# Stepwise changes to a minibinder against a Phytophthora kernoviae PX domain-containing protein

Target, PX domain-containing protein from Phytophthora kernoviae: MKVMRRFFSKNVTGHVIEENGVVYYTVEATEGEGSFKKRFSEFKALVVELGNPKTLPALPNSGLTSKVRGKHNPELIKERETQLGVVLNAIGNDSELAEKEAFKKFIE

Starting minibinder: NEEEEEPIDYNFEDDPDLNIILEELYAMGQVYFANWIIRKIKLAREHPEKRKEIYDKIIKAFDAYIEDAEDEGEYEEAASYREKKEKIKKLRDQ

All structures and binding outcomes described here were predicted by computer, not measured.

## Step 1

Changing the binder by Trp36→Thr/Asp68→Phe gave a large predicted loss against the template, the best design so far and here the starting sequence. Trp36, in helix 2, had rested on target Glu19 and Asn20. Asp68, in helix 3, had formed a salt bridge with target Arg39 and hydrogen bonds with Ser41. The variant could not be placed reliably. Losing either the broad ring or the carboxylate might explain this, and both changes were discarded.

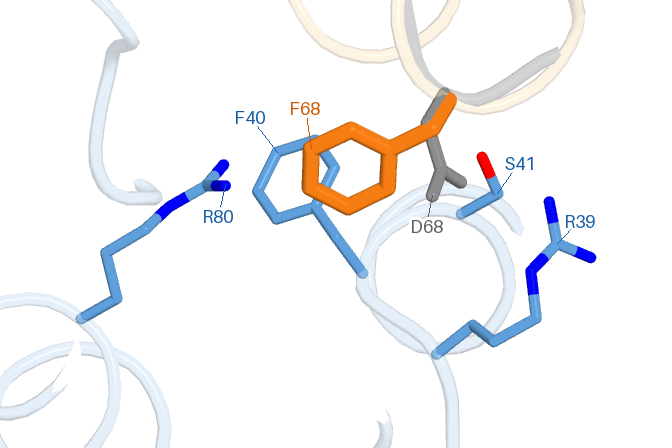
Asp68→Phe, with the variant laid onto the earlier pose, showing the old side chain in gray, the new in orange and target Arg39, Phe40, Ser41 and Arg80 in blue. In every panel, a dashed line is a polar contact in that particular model; the discussion ignores those that don't recur across predictions.

## Step 2

Glu4→Lys/Ala61→Leu ranked far lower than the template and was dropped. Glu4, in the N-terminal loop, had only grazed target Pro74, whereas Ala61 in helix 3 had sat against target Asn20. No dependable binding mode emerged. Leucine may have been too bulky for that spot, although the charge reversal could also have contributed.

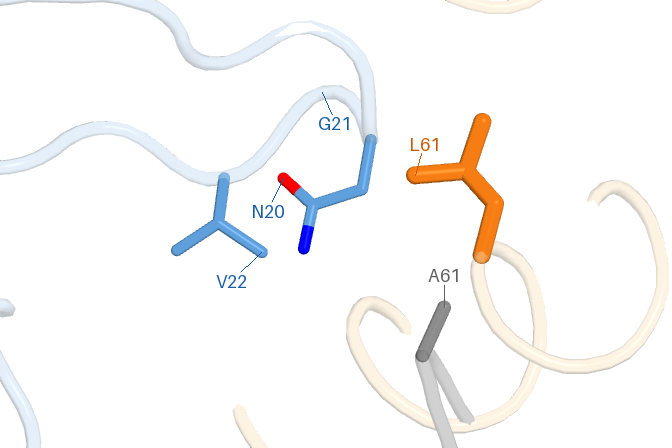
Ala61→Leu beside target Asn20, Gly21 and Val22.

## Step 3

With Gly29→Asp/Tyr65→His, predicted binding was essentially unchanged, and the template stayed. Loop position 29 went from brushing target Gly70 and Lys71 to having no consistent partner. In helix 3, histidine kept tyrosine's hydrogen bond to the target Asn20 backbone and its packing on Val22, while the bond to Gly21 gave way to packing. Binder Phe33 also settled against Asn20. A smaller aromatic ring seemed an adequate substitute.

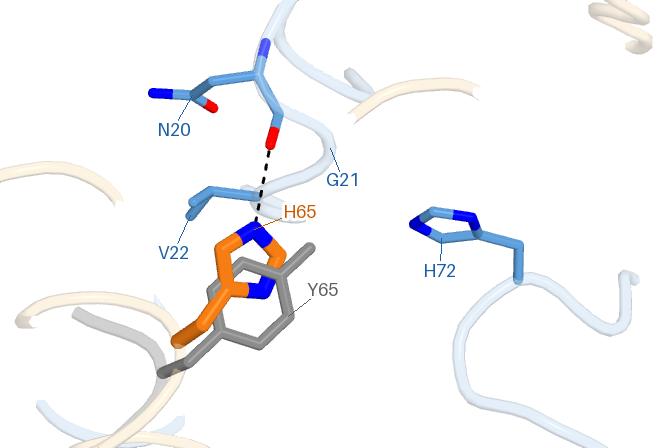
Tyr65→His with target Asn20, Gly21, Val22 and His72.

## Step 4

Ala64→Asp produced a predicted gain and became the template. This helix 3 alanine had scarcely reached target Val22 and Arg39. Aspartate packed against that arginine and formed a salt bridge with it, so the benefit could have come from charge, added contact surface or both.

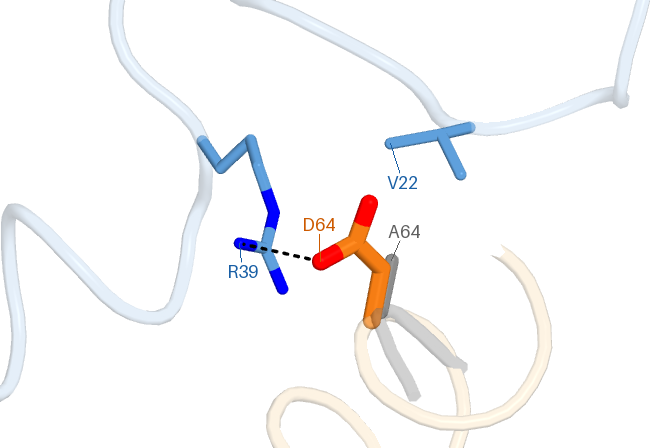
Ala64→Asp near target Val22 and Arg39.

## Step 5

Tyr65→Phe ranked level with the template and was not adopted. Removing the hydroxyl abolished the hydrogen bonds to the backbone of target Asn20, Gly21 and Val22, but the ring still lay on Gly21 and Val22. This suggested that the packing mattered more than those bonds.

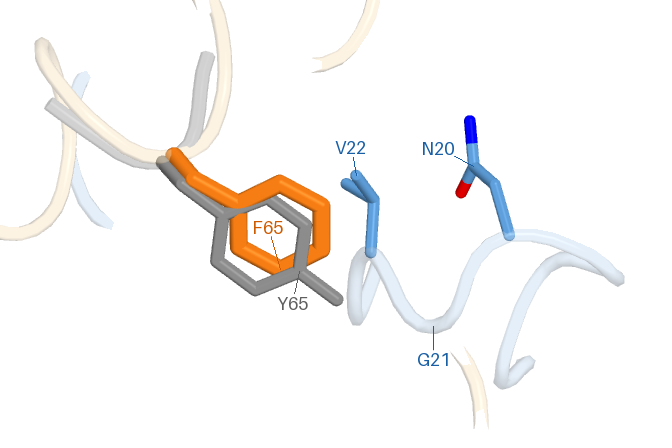
Tyr65→Phe against target Asn20, Gly21 and Val22.

## Step 6

A large predicted loss followed Tyr65→Met, so tyrosine was retained. Its packing and hydrogen bonds along target Asn20 to Val22 gave way to a complex with no trustworthy arrangement. Since phenylalanine had been tolerated, hydrophobicity alone appeared insufficient: flexible methionine probably could not replace a flat, rigid ring.

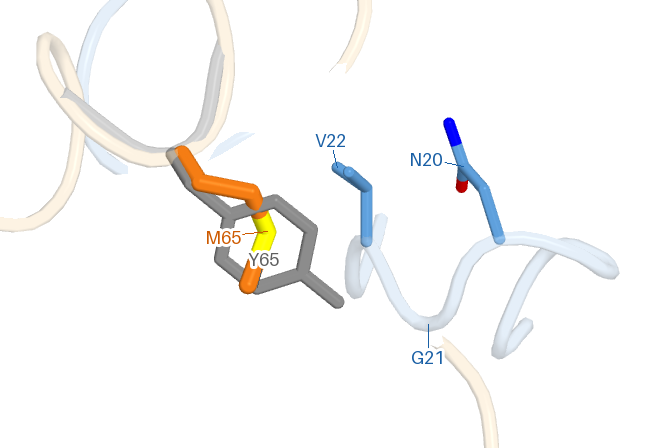
Tyr65→Met alongside target Asn20, Gly21 and Val22.

## Step 7

Trp36→Phe/Asp71→Ala ranked higher, and both changes were carried forward. Phe36 covered target Glu19 and Asn20 as tryptophan had. In helix 3, Ala71 preserved the packing on target Phe40, Ser41 and Lys44 but gave up aspartate's hydrogen bond to Ser41. The contacts offered no clear reason for the gain, which could not be assigned to either change.

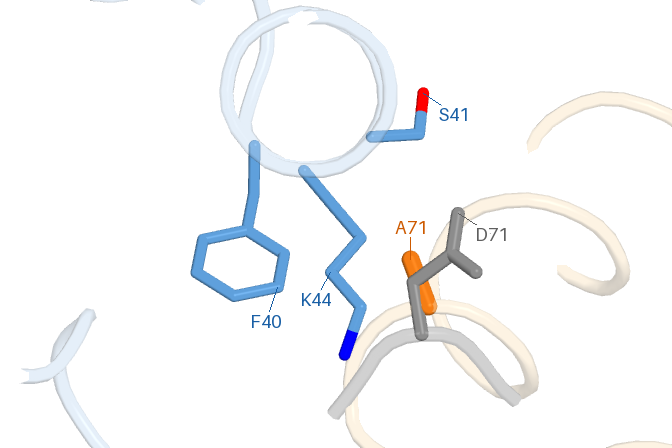
Asp71→Ala facing target Phe40, Ser41 and Lys44.

## Step 8

Glu72→Gln/Glu74→Lys was rejected after a large predicted loss. At position 72 in helix 3, glutamine still packed on target Phe40, but a neutral hydrogen bond replaced the salt bridge to Arg80. In the following loop, Glu74 had hydrogen-bonded to target Ser62 and paired with Lys67; lysine lost these contacts and lay near the like charge of target Lys71. Together, the changes probably made this segment too positive for the basic surface opposite.

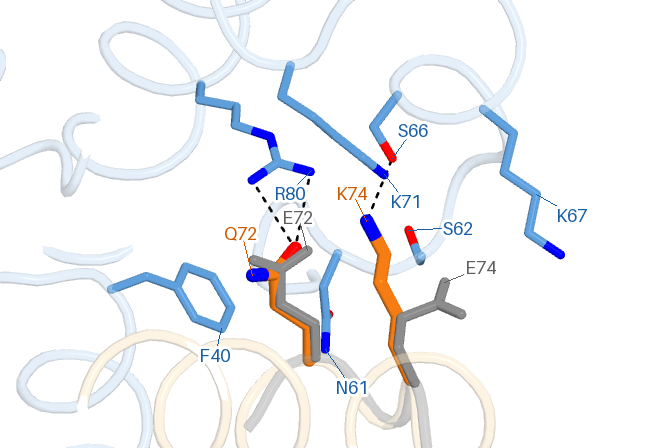
Glu72→Gln/Glu74→Lys among target Phe40, Ser62, Lys67, Lys71 and Arg80.

## Step 9

Asp64→Leu yielded a further predicted gain and entered the template. Leucine gave up the salt bridge to target Arg39 but kept the packing and backbone hydrogen bond there, and also reached Val22. Elsewhere, binder Lys40 paired with target Glu19, and binder Glu67 moved off Ser41. Covering the valine and the arginine's hydrocarbon stem was apparently worth more than the charge pair.

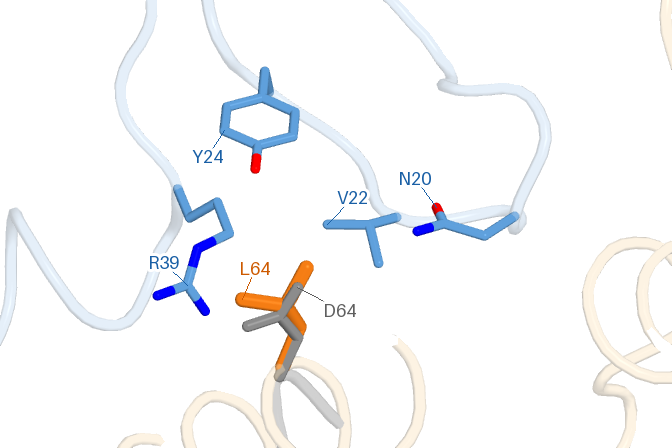
Asp64→Leu with target Asn20, Val22, Tyr24 and Arg39.

## Step 10

Gln30→Glu/Glu74→His ranked higher and became the new template. Loop residue 30 went from packing on target Lys71 to forming a salt bridge with it. His74 exchanged glutamate's links to target Ser62 and Lys67 for packing on Gly63, Ser66 and Lys67, with hydrogen bonds to Ser66 and to the Gly63 and Lys67 backbone. Either change could have helped.

Binder Arg39 also took over from Lys40 as the partner of target Glu19. Binder Ala71 and Glu72 gained backbone hydrogen bonds to target Lys44 and Gly63, respectively, while Leu64 and Tyr65 lost their bonds to target Arg39 and Gly21.

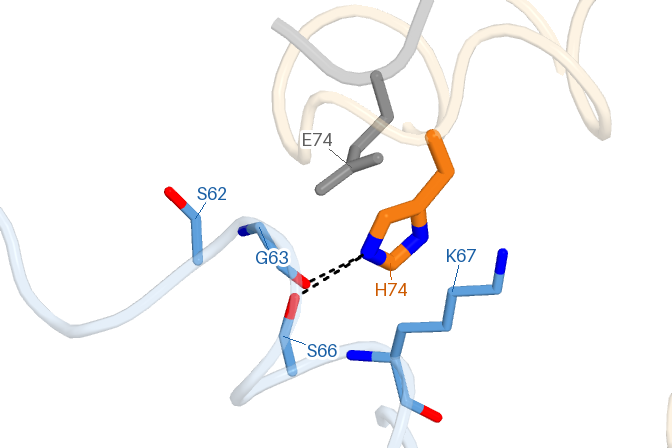
Glu74→His beside target Ser62, Gly63, Ser66 and Lys67.

## Step 11

Phe33→Ile made no appreciable predicted difference and was not kept. Both side chains at this helix 2 position only skimmed target Asn20, consistent with a peripheral role. Added packing of binder Tyr65 on target Asn20 and Gly21 brought no evident benefit.

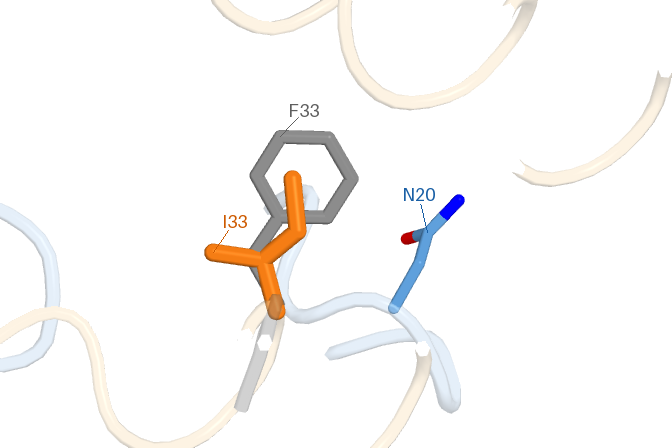
Phe33→Ile near target Asn20.

## Step 12

The ranking held steady with Lys40→Arg, leaving the template as it was. This helix 2 lysine had been at the margin of target Glu19, and arginine formed a salt bridge with it. The pair may have added little because binder Arg39 already engaged that glutamate.

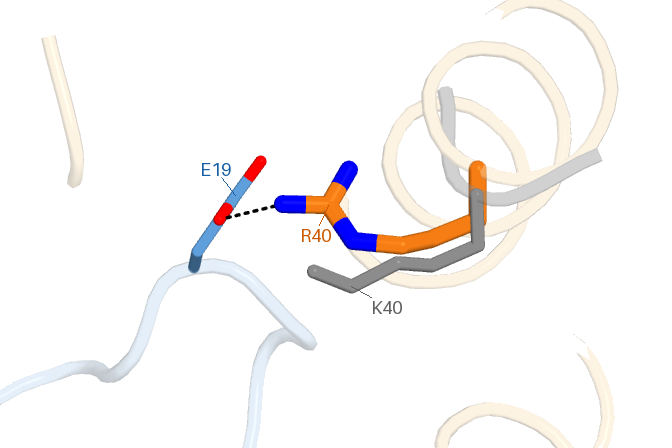
Lys40→Arg opposite target Glu19.

## Step 13

Lys40→Asn likewise ranked alongside the template and was set aside. The short, neutral amide had no lasting contact with the target, not even lysine's slight touch on Glu19. With lysine, arginine and asparagine performing alike, position 40 appeared to contribute little.

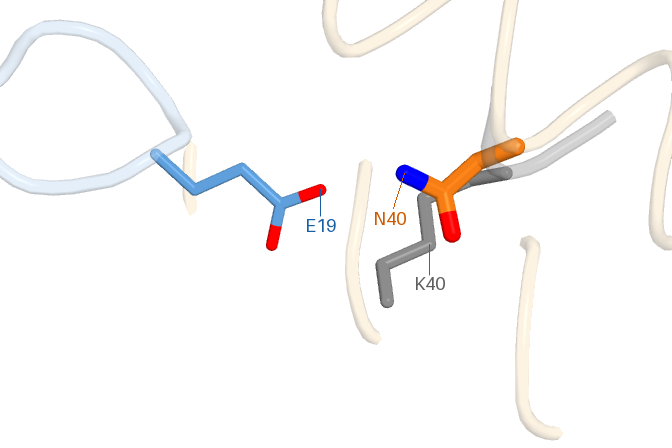
Lys40→Asn and target Glu19.

## Step 14

Glu30→Pro/Phe36→Tyr resulted in a predicted loss, and neither change was kept. Proline removed the salt bridge to target Lys71 and found no stable contact in its place. Tyr36 packed on target Glu19 and Asn20 as before, but binder Arg39 lost its pairing with Glu19. The missing salt bridges were a plausible cause, though the effects of proline and the added hydroxyl could not be separated.

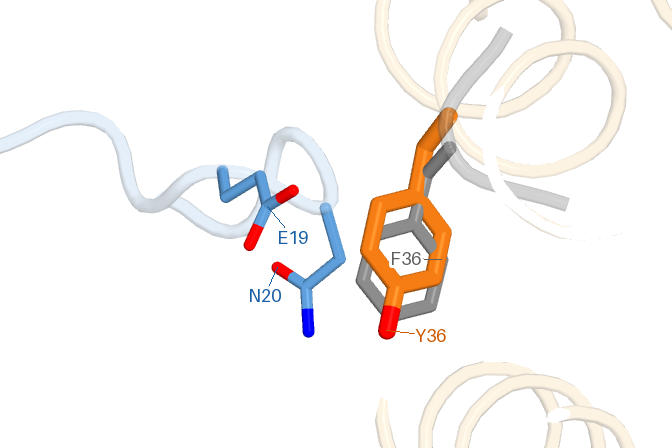
Phe36→Tyr against target Glu19 and Asn20.

## Step 15

The reversion His74→Glu ranked lower, so histidine stayed. Glutamate merely packed on target Gly63, losing the ring's hydrogen bonds and its contact with Ser66 and Lys67. New packing of binder Ala71 on target Lys44 did not compensate. This single change supported a contribution from His74 itself, probably because imidazole can both pack and hydrogen-bond along this stretch.

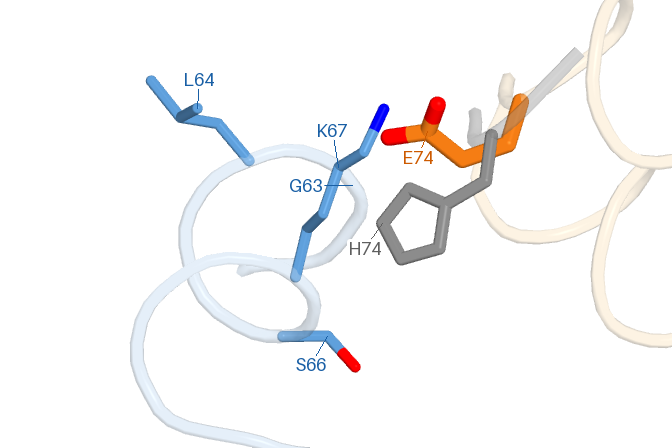
His74→Glu with target Gly63, Leu64, Ser66 and Lys67.

## Step 16

Glu2→Asp was neutral in the prediction, and the template was retained. Shortening this N-terminal side chain traded packing on target Pro74 for a glancing approach to His15. The proline contact therefore seemed dispensable.

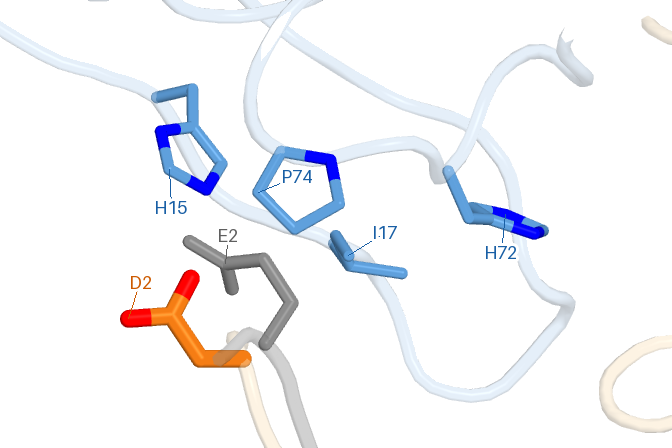
Glu2→Asp near target His15, Ile17, His72 and Pro74.

## Step 17

Leu64→Lys ranked about equal to the template and did not replace it. Lysine kept the packing on target Val22 and Arg39, adding a hydrogen bond to Tyr24 and a backbone hydrogen bond to that arginine. Its methylene chain presumably stood in for leucine. Across alanine, aspartate, leucine and lysine, the ranking seemed to follow nonpolar reach more than charge.

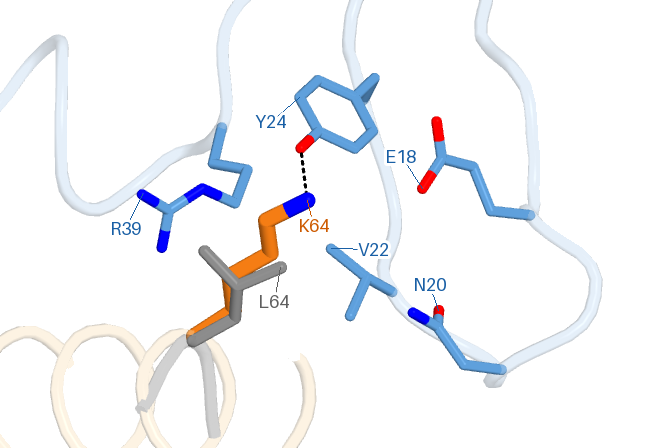
Leu64→Lys among target Glu18, Asn20, Val22, Tyr24 and Arg39.

## Step 18

Tyr65→Arg caused a large predicted loss and was discarded. Arginine preserved the hydrogen bond to the target Asn20 backbone but not the packing on Val22 and Lys71. Binder Glu72 and His74 also lost contacts with target Gly63, and His74 its bond to Ser66. New contacts from binder Ala71, Glu72 and Glu77 to target Lys44, Ser62 and Lys71, respectively, did not offset this. As with methionine, the result pointed to a need for an aromatic ring.

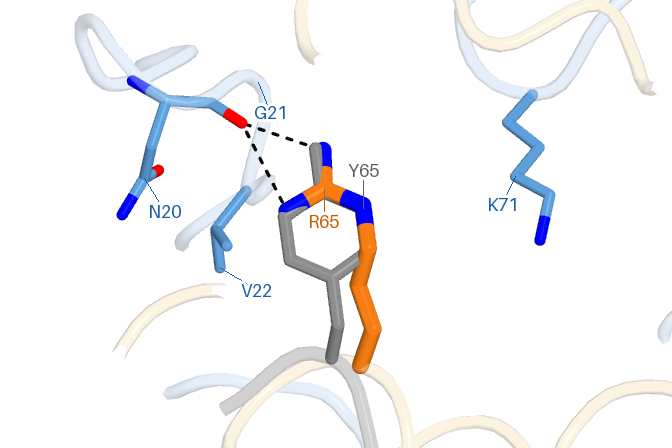
Tyr65→Arg beside target Asn20, Gly21, Val22 and Lys71.

## Step 19

Asn1→Met left predicted binding much the same and was not adopted. The terminal asparagine had only brushed target Pro74, and methionine made no persistent contact, suggesting that it had no surface to bury itself against.

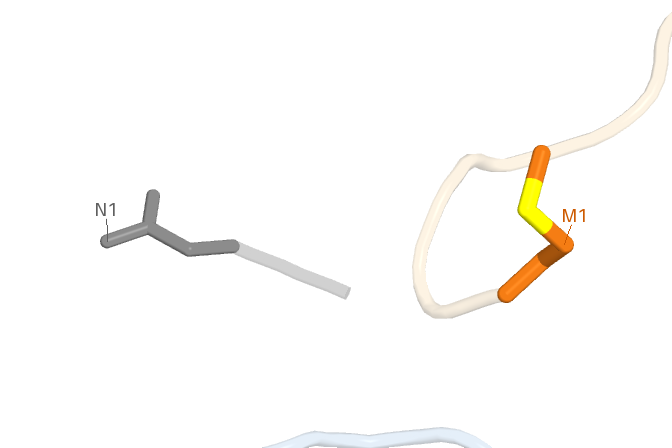
Asn1→Met, with the old binder laid onto the new pose and no target residue near enough to draw.

## Final design and target preferences

The best design was the template from step 10, carrying Gln30→Glu/Trp36→Phe/Ala64→Leu/Asp71→Ala/Glu74→His. It ranked far higher than the start, with a confidently modelled interface.

Final minibinder: NEEEEEPIDYNFEDDPDLNIILEELYAMGEVYFANFIIRKIKLAREHPEKRKEIYDKIIKAFDLYIEDAEAEGHYEEAASYREKKEKIKKLRDQ

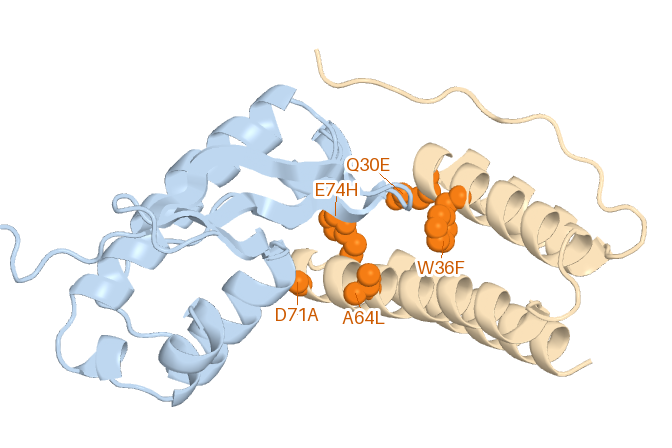
The whole final complex, with the target in pale blue, the binder in pale orange and side chains that differ from the start as orange spheres.

The predictions favored an aromatic ring at binder position 65, against target Val22, and a side chain with nonpolar reach, leucine or lysine, at 64, spanning target Val22 and Arg39. At 74 they preferred histidine to glutamate, packing and hydrogen-bonding along target Gly63, Ser66 and Lys67.

Around these, acidic binder residues met basic target residues: Glu30 with Lys71, Glu67 and Asp68 with Arg39, Glu72 with Arg80, and Glu77 with Lys67. Binder Tyr32 covered target Ile17, Gly21 and His72, binder Phe36 lay on Glu19 and Asn20, and binder Arg39 paired with Glu19. Small alanines at 61 and 71 fitted against target Asn20 and Phe40, respectively. None of these was tested alone, so their individual importance remained uncertain.

The predictions argued most clearly against methionine or arginine at 65. Paired changes also cautioned against replacing the acids at 30, 68 and 72, placing lysine at 74, or introducing threonine at 36 or leucine at 61. The changes tried at positions 1, 2, 33 and 40 offered no predicted advantage.